Mutations in a nanobody designed against a bacterial stress-response A/B barrel protein

The target was a bacterial stress-response A/B barrel domain-containing protein, represented by this sequence: MTKHYGMFQFKEGVTEEEITLCFVTMKAMVGKIPGLLNMEYGPYDSTEGLNDGYTHGFIMDFESPEAREAYLPHPIHEEVKALVVPKLERVVVFDFNI

The binding site was a mostly helical surface bordered by loops and a strand. The binder was a nanobody (VHH) with this starting sequence: QVQLVESGGGVVQPGRSLRLSCAASGFTLIRLVLGWYRQAPGKQRELVAQILSLLGSANYADSVKGRFTISRDNSKNTMYLQMNSLKPEDTAVYYCAAIRALGILFASTYWGQGTQVTVSS

Computed backbone of the complex, before any changes:
């Protein structure tokens, strides 16, 4: 199981509705890209405040590192990026196996 | 030379229909996120409809759901907005747009010039 974990900081002026559309659209890739098994996401909600300005996180489950590598250039992923990327100020990704 | 050209706008009575077209030249619409936006006087430009053809999804503003349908014809390099049951609040300049991701944090948006839709009794 490979975890593809990321955090977003959205640009100023991006609405809650736009943010929801981004994540709903990303989740729709599950079942359409081989080896992408699941995705979960949510807003930062801790009082600890160690989020470095990132406001939302997501985690994707891939069946293997090979499936994750095939996902990166996948045409469906590229199409979803064209919707999501224009809304982002920053993104960071941290991938790991379990 | 990249161009998007809208057509099909006009003046119509409430309850009538219009179909907007957006023809692309200088690039193909494949792999791009395609959308229709509108701007009413004194308001900000808003998303009306958007299509991700490879994913197989279309998204609509709540105010147009069930009345408007976005589609595309790749053989004609053209996208469409079918607008049924038009209301006075749909009055706006309508713009087509195509978005391409350029890596991790960059995107280019190509805009048409706009076409006026006026719904009045």
């Amino acid at each position: 199981m490979t975890k593809h974990y990321g955090m977003f900081q959205f640009k100023e002026g991006v609405t809650e509705e736009e943010i929801t559309l981004c994540f709903v659209t990303m989740k729709a890739m599950v079942g359409k890209i081989p080896g992408l098994l699941n995705m979960e996401y949510g807003p930062y909600d801790s009082t600890e405040g160690l989020n470095d300005g990132y406001t939302h996180g997501f985690i994707m489950d891939f069946e293997s590192p090979e499936a994750r590598e095939a996902y990166l250039p996948h045409p469906i992923h590229e199409e979803v990026k064209a919707l999501v990327v224009p809304k982002l100020e920053r993104v960071v990704v941290f991938d790991f196996n379990i | 030379q990249v161009q998007l050209v809208e057509s099909g706008g006009g003046v119509v009575q409430p309850g009538r229909s219009l179909r907007l077209s957006c023809a692309a030249s200088g690039f193909t619409l494949i792999r791009l996120v395609l959308g229709w936006y509108r701007q009413a006087p004194g308001k900000q430009r808003e998303l009306v409809a958007q299509i991700l053809s490879l994913l197989g999804s279309a998204n609509y503003a709540d105010s147009v759901k069930g009345r408007f349908t976005i589609s595309r014809d790749n053989s004609k390099n053209t996208m469409y907005l079918q607008m049924n049951s038009l209301k006075p609040e749909d009055t706006a300049v309508y713009y087509c747009a195509a978005i391409r991701a350029l890596g991790i944090l960059f995107a280019s948006t190509y805009w048409g010039q706009g076409t006026q839709v006026t719904v009045s009794s």

Residues are numbered sequentially along each chain, without an antibody numbering scheme. The target's helical stretch from Pro75 to Pro86 met all three of the nanobody's binding loops, CDR1, CDR2 and CDR3. CDR2 also reached target residues between Leu21 and Lys32, while CDR3 extended to the strand at Arg90 and Val91. All structures and binding effects described here were calculated, and only experiments could confirm them.

Mutant 1. Arg31Gly was predicted to bind much more tightly than the starting design. In CDR1, arginine had rested against target Pro75, whereas glycine only grazed target Glu79. The gains lay in CDR2: Ser53 added a hydrogen bond to target Glu79, Leu52 reached Thr25 and Leu54 reached Ile76. Binder Val33, Leu52 and Leu55 gave up contacts with target Glu79, Leu83 and Met29, respectively. Removing a long side chain may have let the loops settle better against the helix. The mutation was carried forward.

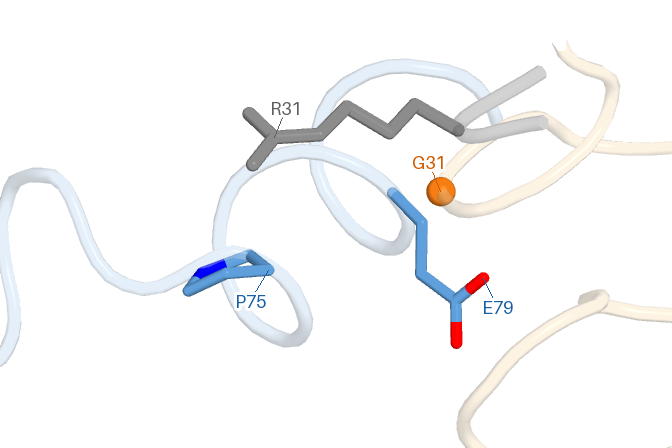
Arg31Gly is shown with the old side chain in gray, the new residue in orange, and target Pro75 and Glu79 in blue. Only one of the repeated predictions is pictured each time, with dashes for its possible hydrogen bonds; the discussion ignores those that don't recur across predictions.

Mutant 2. Phe106Val+Ala107Tyr was favored by the calculation over the best design so far. In CDR3, position 106 only brushed target Val85 with either residue. Alanine at 107 had contacted target Pro86, and tyrosine covered both Val85 and Pro86. Binder Leu105 also gained target Leu88, although binder Leu52 left Thr25 and the backbone of binder Gly103 lost a hydrogen bond to Lys81. An aromatic ring plausibly suited this nonpolar patch, but neither mutation was tested alone. Both were kept.

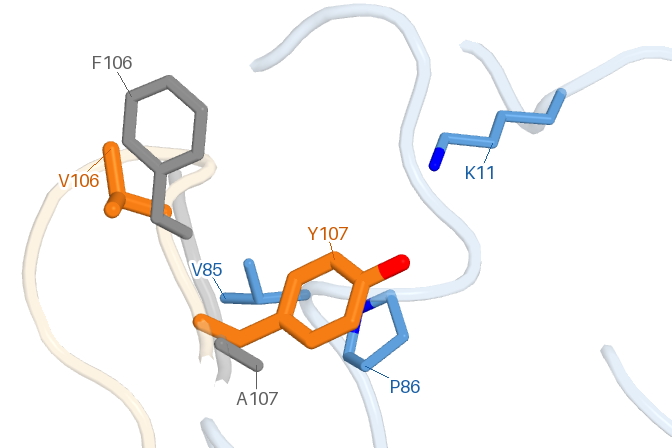
Phe106Val+Ala107Tyr is shown with target Lys11, Val85 and Pro86.

Mutant 3. Leu54Val+Ala101Tyr was far inferior by the score. In the best design so far, Leu54 of CDR2 lay against target Pro75, Ile76 and Glu79, with its backbone hydrogen-bonded to Glu79, and Ala101 of CDR3 sat on target Lys81 and Ala82. The mutant could not be placed reliably on the target. Valine may have been too short or tyrosine too bulky, but there were no dependable new contacts to judge by.

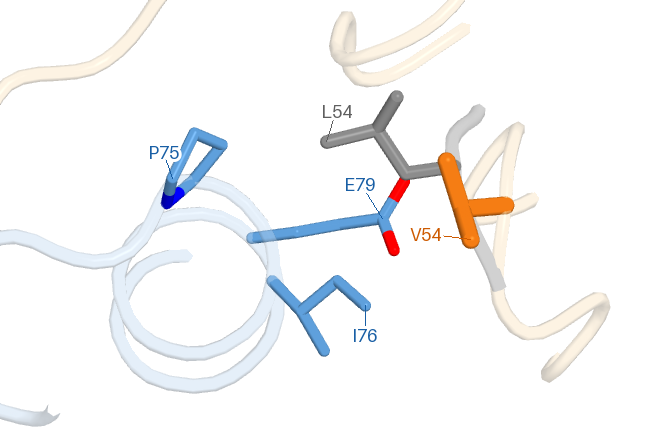
Leu54Val is shown beside target Pro75, Ile76 and Glu79.

Mutant 4. Ser53Lys+Arg100His was predicted to weaken binding greatly. Lysine at 53 kept the backbone hydrogen bond to target Glu79 but lost the one made by serine's side chain, so an opposite charge did not guarantee a salt bridge. In CDR3, Arg100 had skimmed target Ala82, and histidine made no consistent contact. Binder Leu54 lost target Ile76, while binder Leu52 gained Leu83 and Leu55 gained Ala28 and Met29. Losing the serine hydroxyl probably contributed, though the pair left this uncertain.

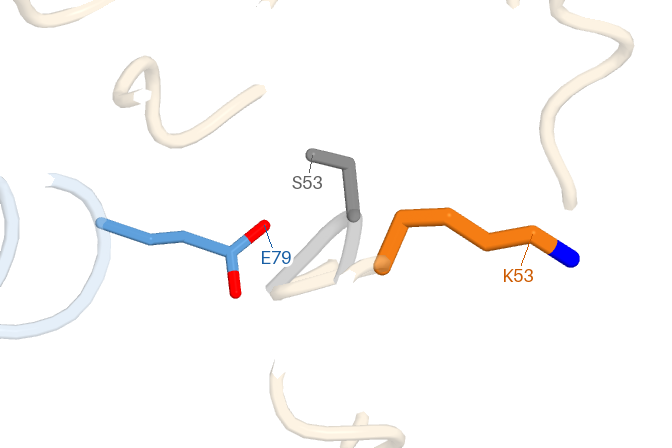
Ser53Lys is shown next to target Glu79.

Mutant 5. Leu54Phe was strongly disfavored by the calculation. Like leucine, phenylalanine contacted target Pro75, Ile76 and Glu79 and kept the backbone hydrogen bond. The only loss was between binder Leu52 and target Val80, which hardly explained so large an effect. A flat, rigid ring may have fitted this part of the helix less well than leucine's branched chain.

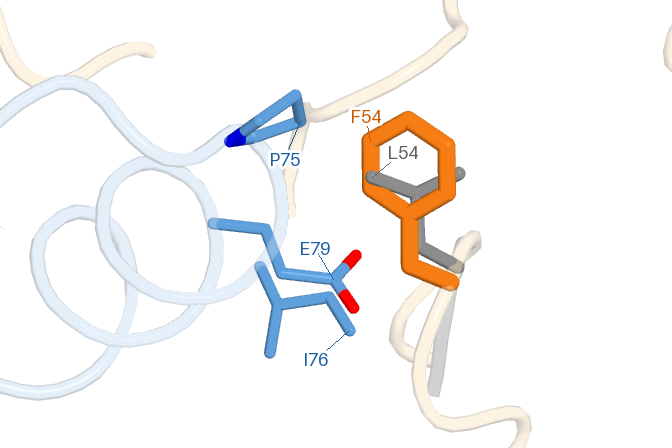
Leu54Phe is shown with target Pro75, Ile76 and Glu79.

Mutant 6. With Val33Glu+Asn59Phe, the nanobody was predicted to bind much more weakly. Val33 of CDR1 had rested on target Ala82 and Leu83, and Asn59 of CDR2 on target Leu21. No trustworthy complex emerged for the mutant. Burying a carboxylate against nonpolar residues is usually costly because it must shed water without gaining a polar partner, although the larger residue at 59 could also have interfered.

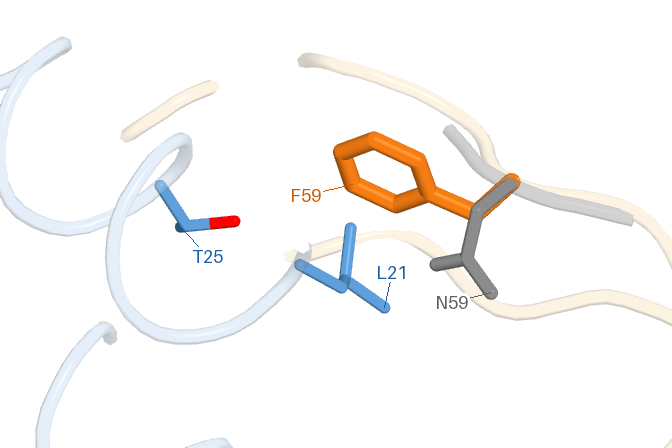
Asn59Phe is overlaid on the earlier design's pose, near target Leu21 and Thr25.

Mutant 7. Val33Leu+Ile104Gly was superior by the score to the best design so far. Leucine at 33 preserved the nonpolar contact with target Ala82 and Leu83. Position 104 of CDR3 stayed peripheral, trading a faint touch on target Val91 for one on Val85. Binder Gly31 gained a backbone-to-backbone hydrogen bond with target Glu79, while binder Leu52 lost Val80 and Ala101 lost Ala82. A fuller fit at 33, a more flexible CDR3, or both could have helped. The pair was carried forward alongside Arg31Gly+Phe106Val+Ala107Tyr.

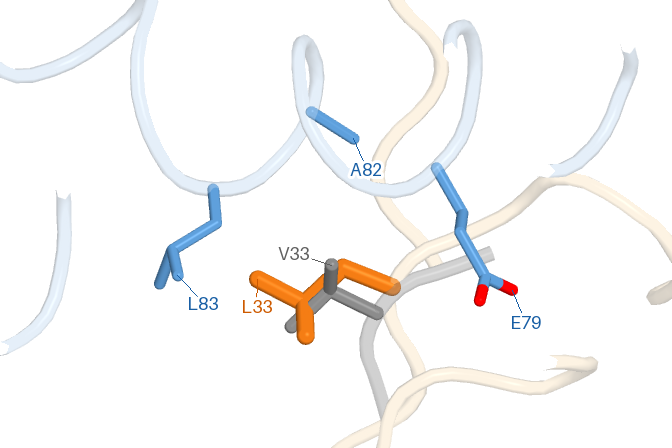
Val33Leu is shown with target Glu79, Ala82 and Leu83.

Mutant 8. The calculation heavily disfavored Leu55Asp+Val106Pro. Leu55 of CDR2 had leaned on target Lys32 and Ile76 and hydrogen-bonded through its backbone to Glu79, while binder Val106 scarcely met target Val85. The mutant's placement was too uncertain to interpret. Aspartate may have removed useful packing and repelled Glu79, and proline may have distorted CDR3.

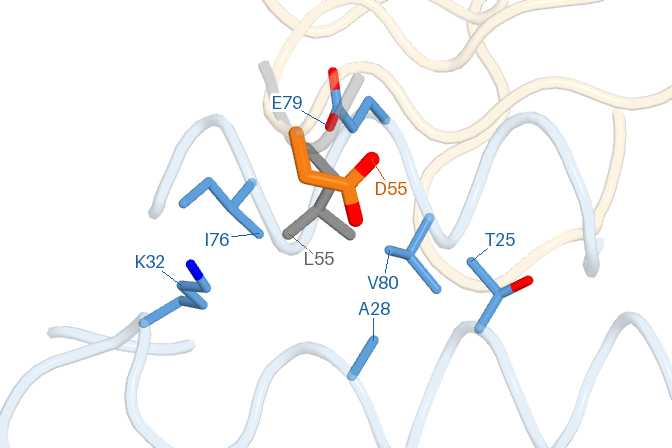
Leu55Asp is overlaid on the earlier design's pose, among target residues including Lys32, Ile76 and Glu79.

Mutant 9. Leu33Asp was predicted to weaken binding sharply. Leucine had covered target Ala82 and Leu83, and with aspartate no reliable binding arrangement was found. Because this mutation stood alone, it supported the inference that a negative charge was poorly suited to this nonpolar patch, as mutant 6 had suggested.

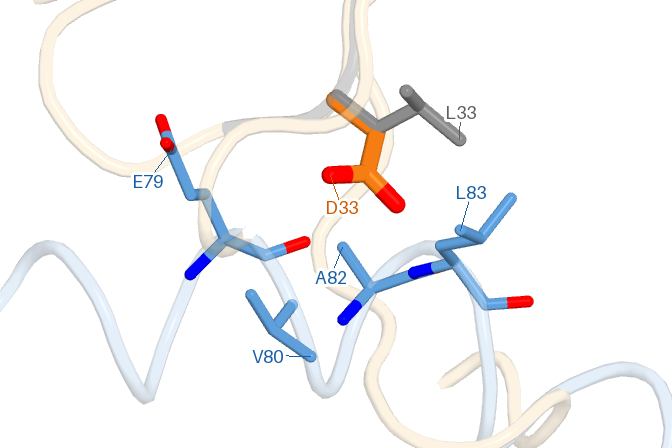
Leu33Asp is overlaid on the earlier design's pose, beside target Glu79, Val80, Ala82 and Leu83.

Mutant 10. Leu52Phe+Ser53His was predicted to bind more weakly. Leucine at 52 had contacted target Glu79, and phenylalanine added Thr25 and Leu83. Histidine at 53 kept only the backbone hydrogen bond to Glu79, and binder Gly31 lost its bond to that residue. Binder Leu55 gained target Ala28 and Met29 and exchanged its packing against Lys32 for a backbone hydrogen bond. The broader contact apparently did not make up for the reduced bonding to Glu79.

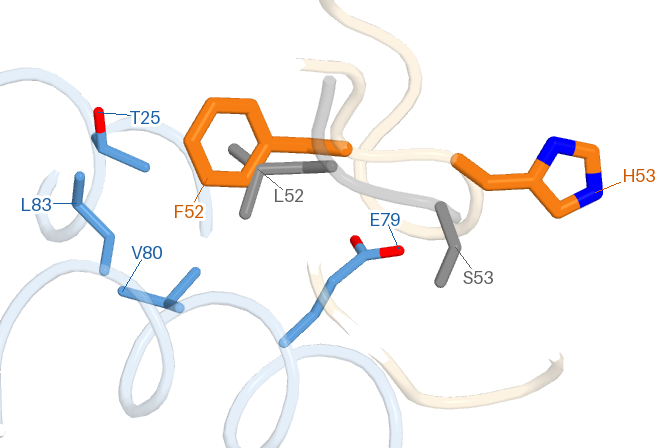
Leu52Phe+Ser53His is shown with target Thr25, Glu79, Val80 and Leu83.

Mutant 11. By the score, Leu33Tyr+Gly104Leu was far inferior. Tyrosine at 33 still met target Ala82 and Leu83, and leucine at 104 reached target Val91. Binder Leu52 gained target Val80, and Leu55 gained Ala28 and Met29. However, the binder's Gly31 backbone and Ser53 side chain both lost their hydrogen bonds to target Glu79, and binder Leu54 left Ile76. The added bulk at either position may have nudged the loops out of alignment.

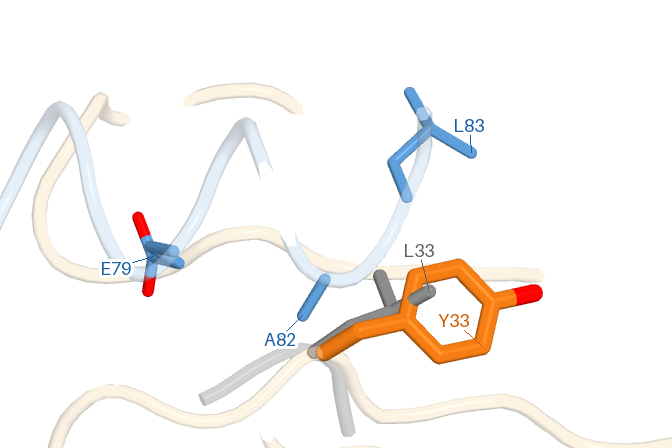
Leu33Tyr is shown beside target Glu79, Ala82 and Leu83.

Mutant 12. Much weaker binding was predicted for Leu32Tyr+Ser53Asp. Leu32 of CDR1 had made only glancing contact with target Glu79, whereas binder Ser53 had bonded to it through both backbone and side chain. The mutant gave no dependable model of the complex. Repulsion between the new aspartate and Glu79 was a plausible cause, though an effect of tyrosine on CDR1 could not be excluded.

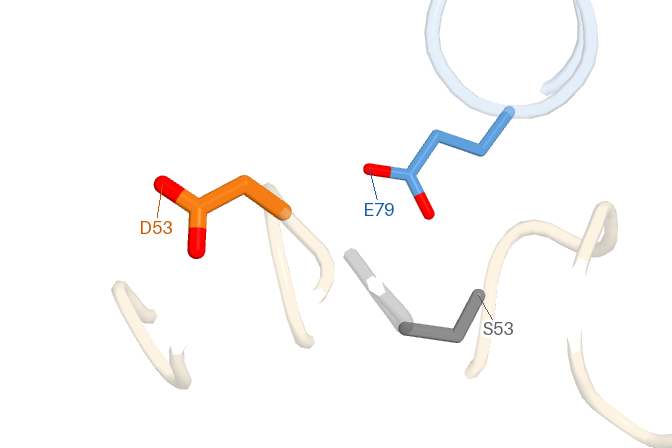
Ser53Asp is overlaid on the earlier design's pose, next to target Glu79.

Mutant 13. Leu33Thr+Gly104Tyr was disfavored by the calculation. Threonine at 33 retained contact with target Ala82 and Leu83 and added a hydrogen bond to the backbone of Glu79. Tyrosine at 104 lay against target Val91, and binder Leu52 and Leu55 gained Val80 and Ala28, respectively. These gains did not explain the outcome. Less nonpolar bulk at 33 or the loss of glycine's flexibility might have outweighed them.

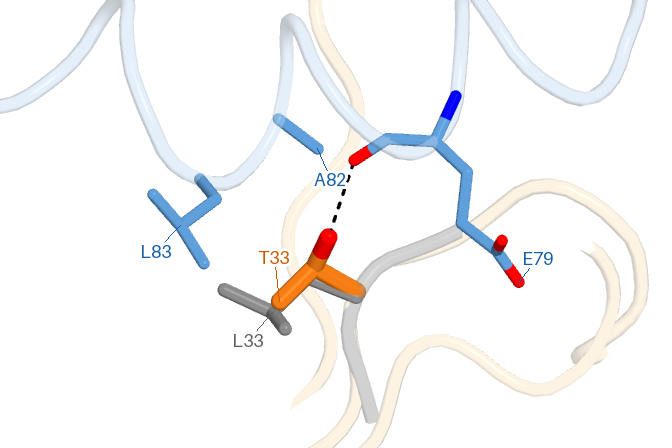
Leu33Thr is shown with target Glu79, Ala82 and Leu83.

Mutant 14. Arg100Phe+Gly104Leu was predicted to weaken binding. Both CDR3 positions remained at the fringe of the interface, with phenylalanine just brushing target Ala82 and leucine just brushing Val91. Binder Leu52 gained target Thr25 and Val80, and Tyr107 picked up Val85, but the hydrogen bond between binder Gly31 and target Glu79 disappeared. The new hydrophobic side chains seemed to offer too little direct contact to offset that loss.

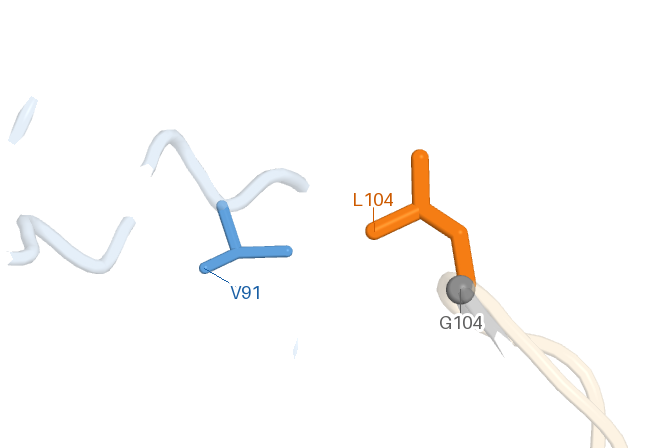
Gly104Leu is shown near target Val91.

Mutant 15. Leu54Lys+Ala101Tyr was inferior by the score. Lysine at 54 kept leucine's contacts, presumably packing through its hydrocarbon stem. Alanine at 101 had touched target Lys81, whereas tyrosine met Glu78, Glu79 and Ala82, and the nanobody shifted on the target. Binder Leu52 gained target Leu83, and Leu55 traded Lys32 for Ala28. The binder's Gly31 backbone and Ser53 side chain lost their bonds to Glu79, and binder Glu46 came close to the like-charged target Glu17, all of which may have been costly. Mutant 3 also carried Ala101Tyr, which cast suspicion on it, but position 54 changed both times.

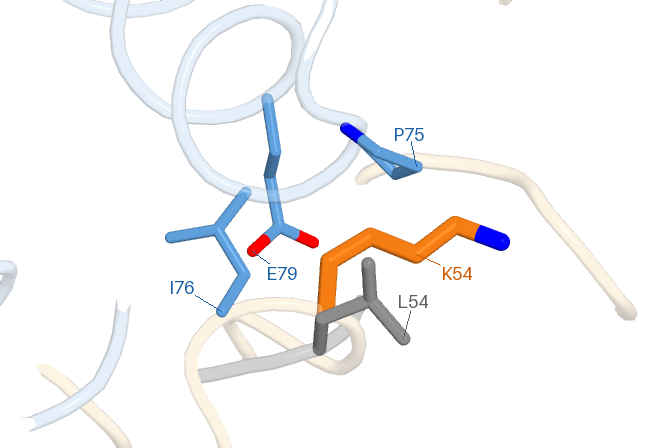
Leu54Lys is shown beside target Pro75, Ile76 and Glu79.

Mutant 16. Ala101Leu+Tyr107Glu was predicted to bind far more weakly. Leucine at 101 extended the contact with target Lys81 to Ala82 and Val85, and glutamate at 107 still touched target Pro86. Binder Leu52 gained target Thr25 and Val80, and Leu55 gained Ala28. In exchange, binder Ile99 lost Ala82, Leu105 lost Leu88 and Gly31 lost its bond to Glu79. Crowding at 101, or a charge replacing the ring beside Pro86, may have unsettled CDR3.

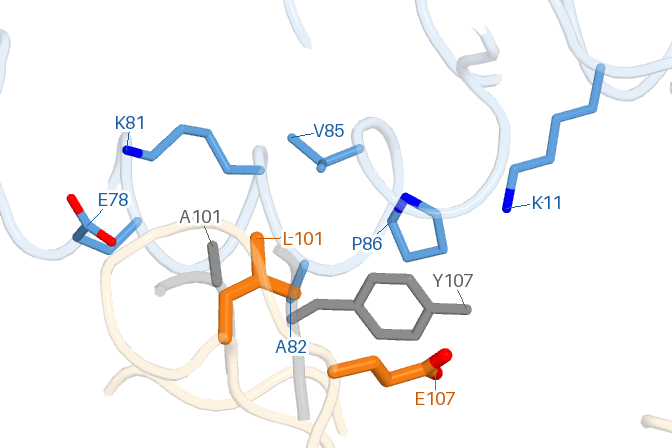
Ala101Leu+Tyr107Glu is shown with target residues including Lys81, Ala82, Val85 and Pro86.

The best design overall was mutant 7, which carried Arg31Gly+Val33Leu+Ile104Gly+Phe106Val+Ala107Tyr. It was predicted to bind much more tightly than the starting design, and its interface was modelled with confidence. Its sequence was: QVQLVESGGGVVQPGRSLRLSCAASGFTLIGLLLGWYRQAPGKQRELVAQILSLLGSANYADSVKGRFTISRDNSKNTMYLQMNSLKPEDTAVYYCAAIRALGGLVYSTYWGQGTQVTVSS

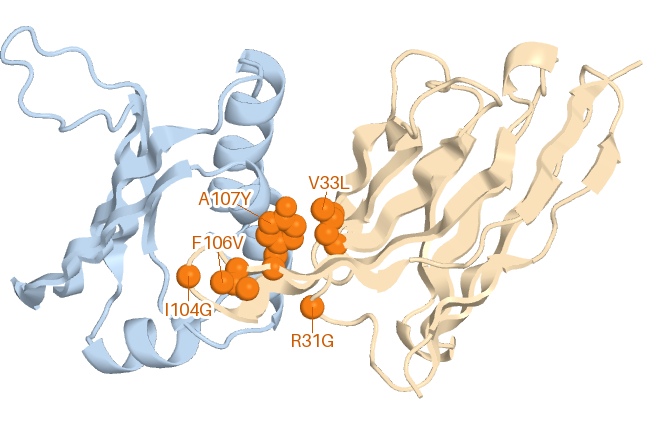
The final complex is shown with the target in pale blue, the binder in pale orange, and the side chains that differ from the start as orange spheres.

The predictions favored a binder organized around target Glu79, with hydrogen bonds from the backbones of binder residues 31, 53, 54 and 55 and from the Ser53 side chain. Glycine was preferred to arginine at 31, and every pair that replaced the small, polar Ser53 was disfavored. Nonpolar contacts surrounded this center, with binder Leu33 on target Ala82 and Leu83, Leu54 on Pro75 and Ile76, and Leu55 on Lys32 and Ile76. In CDR3, the favored arrangement put Leu105 on target Leu88, Arg90 and Val91, placed an aromatic Tyr107 on Pro86, and kept positions 101 and 104 small, although all CDR3 mutations came in pairs and Leu105 was never varied.

The calculations argued most directly against aspartate at 33 and phenylalanine at 54. Paired mutations also cautioned against acidic residues at 53, 55 and 107 and against bulk at 101 or 104. Extra packing was not predicted to pay off when it came at the expense of the hydrogen bonds to target Glu79.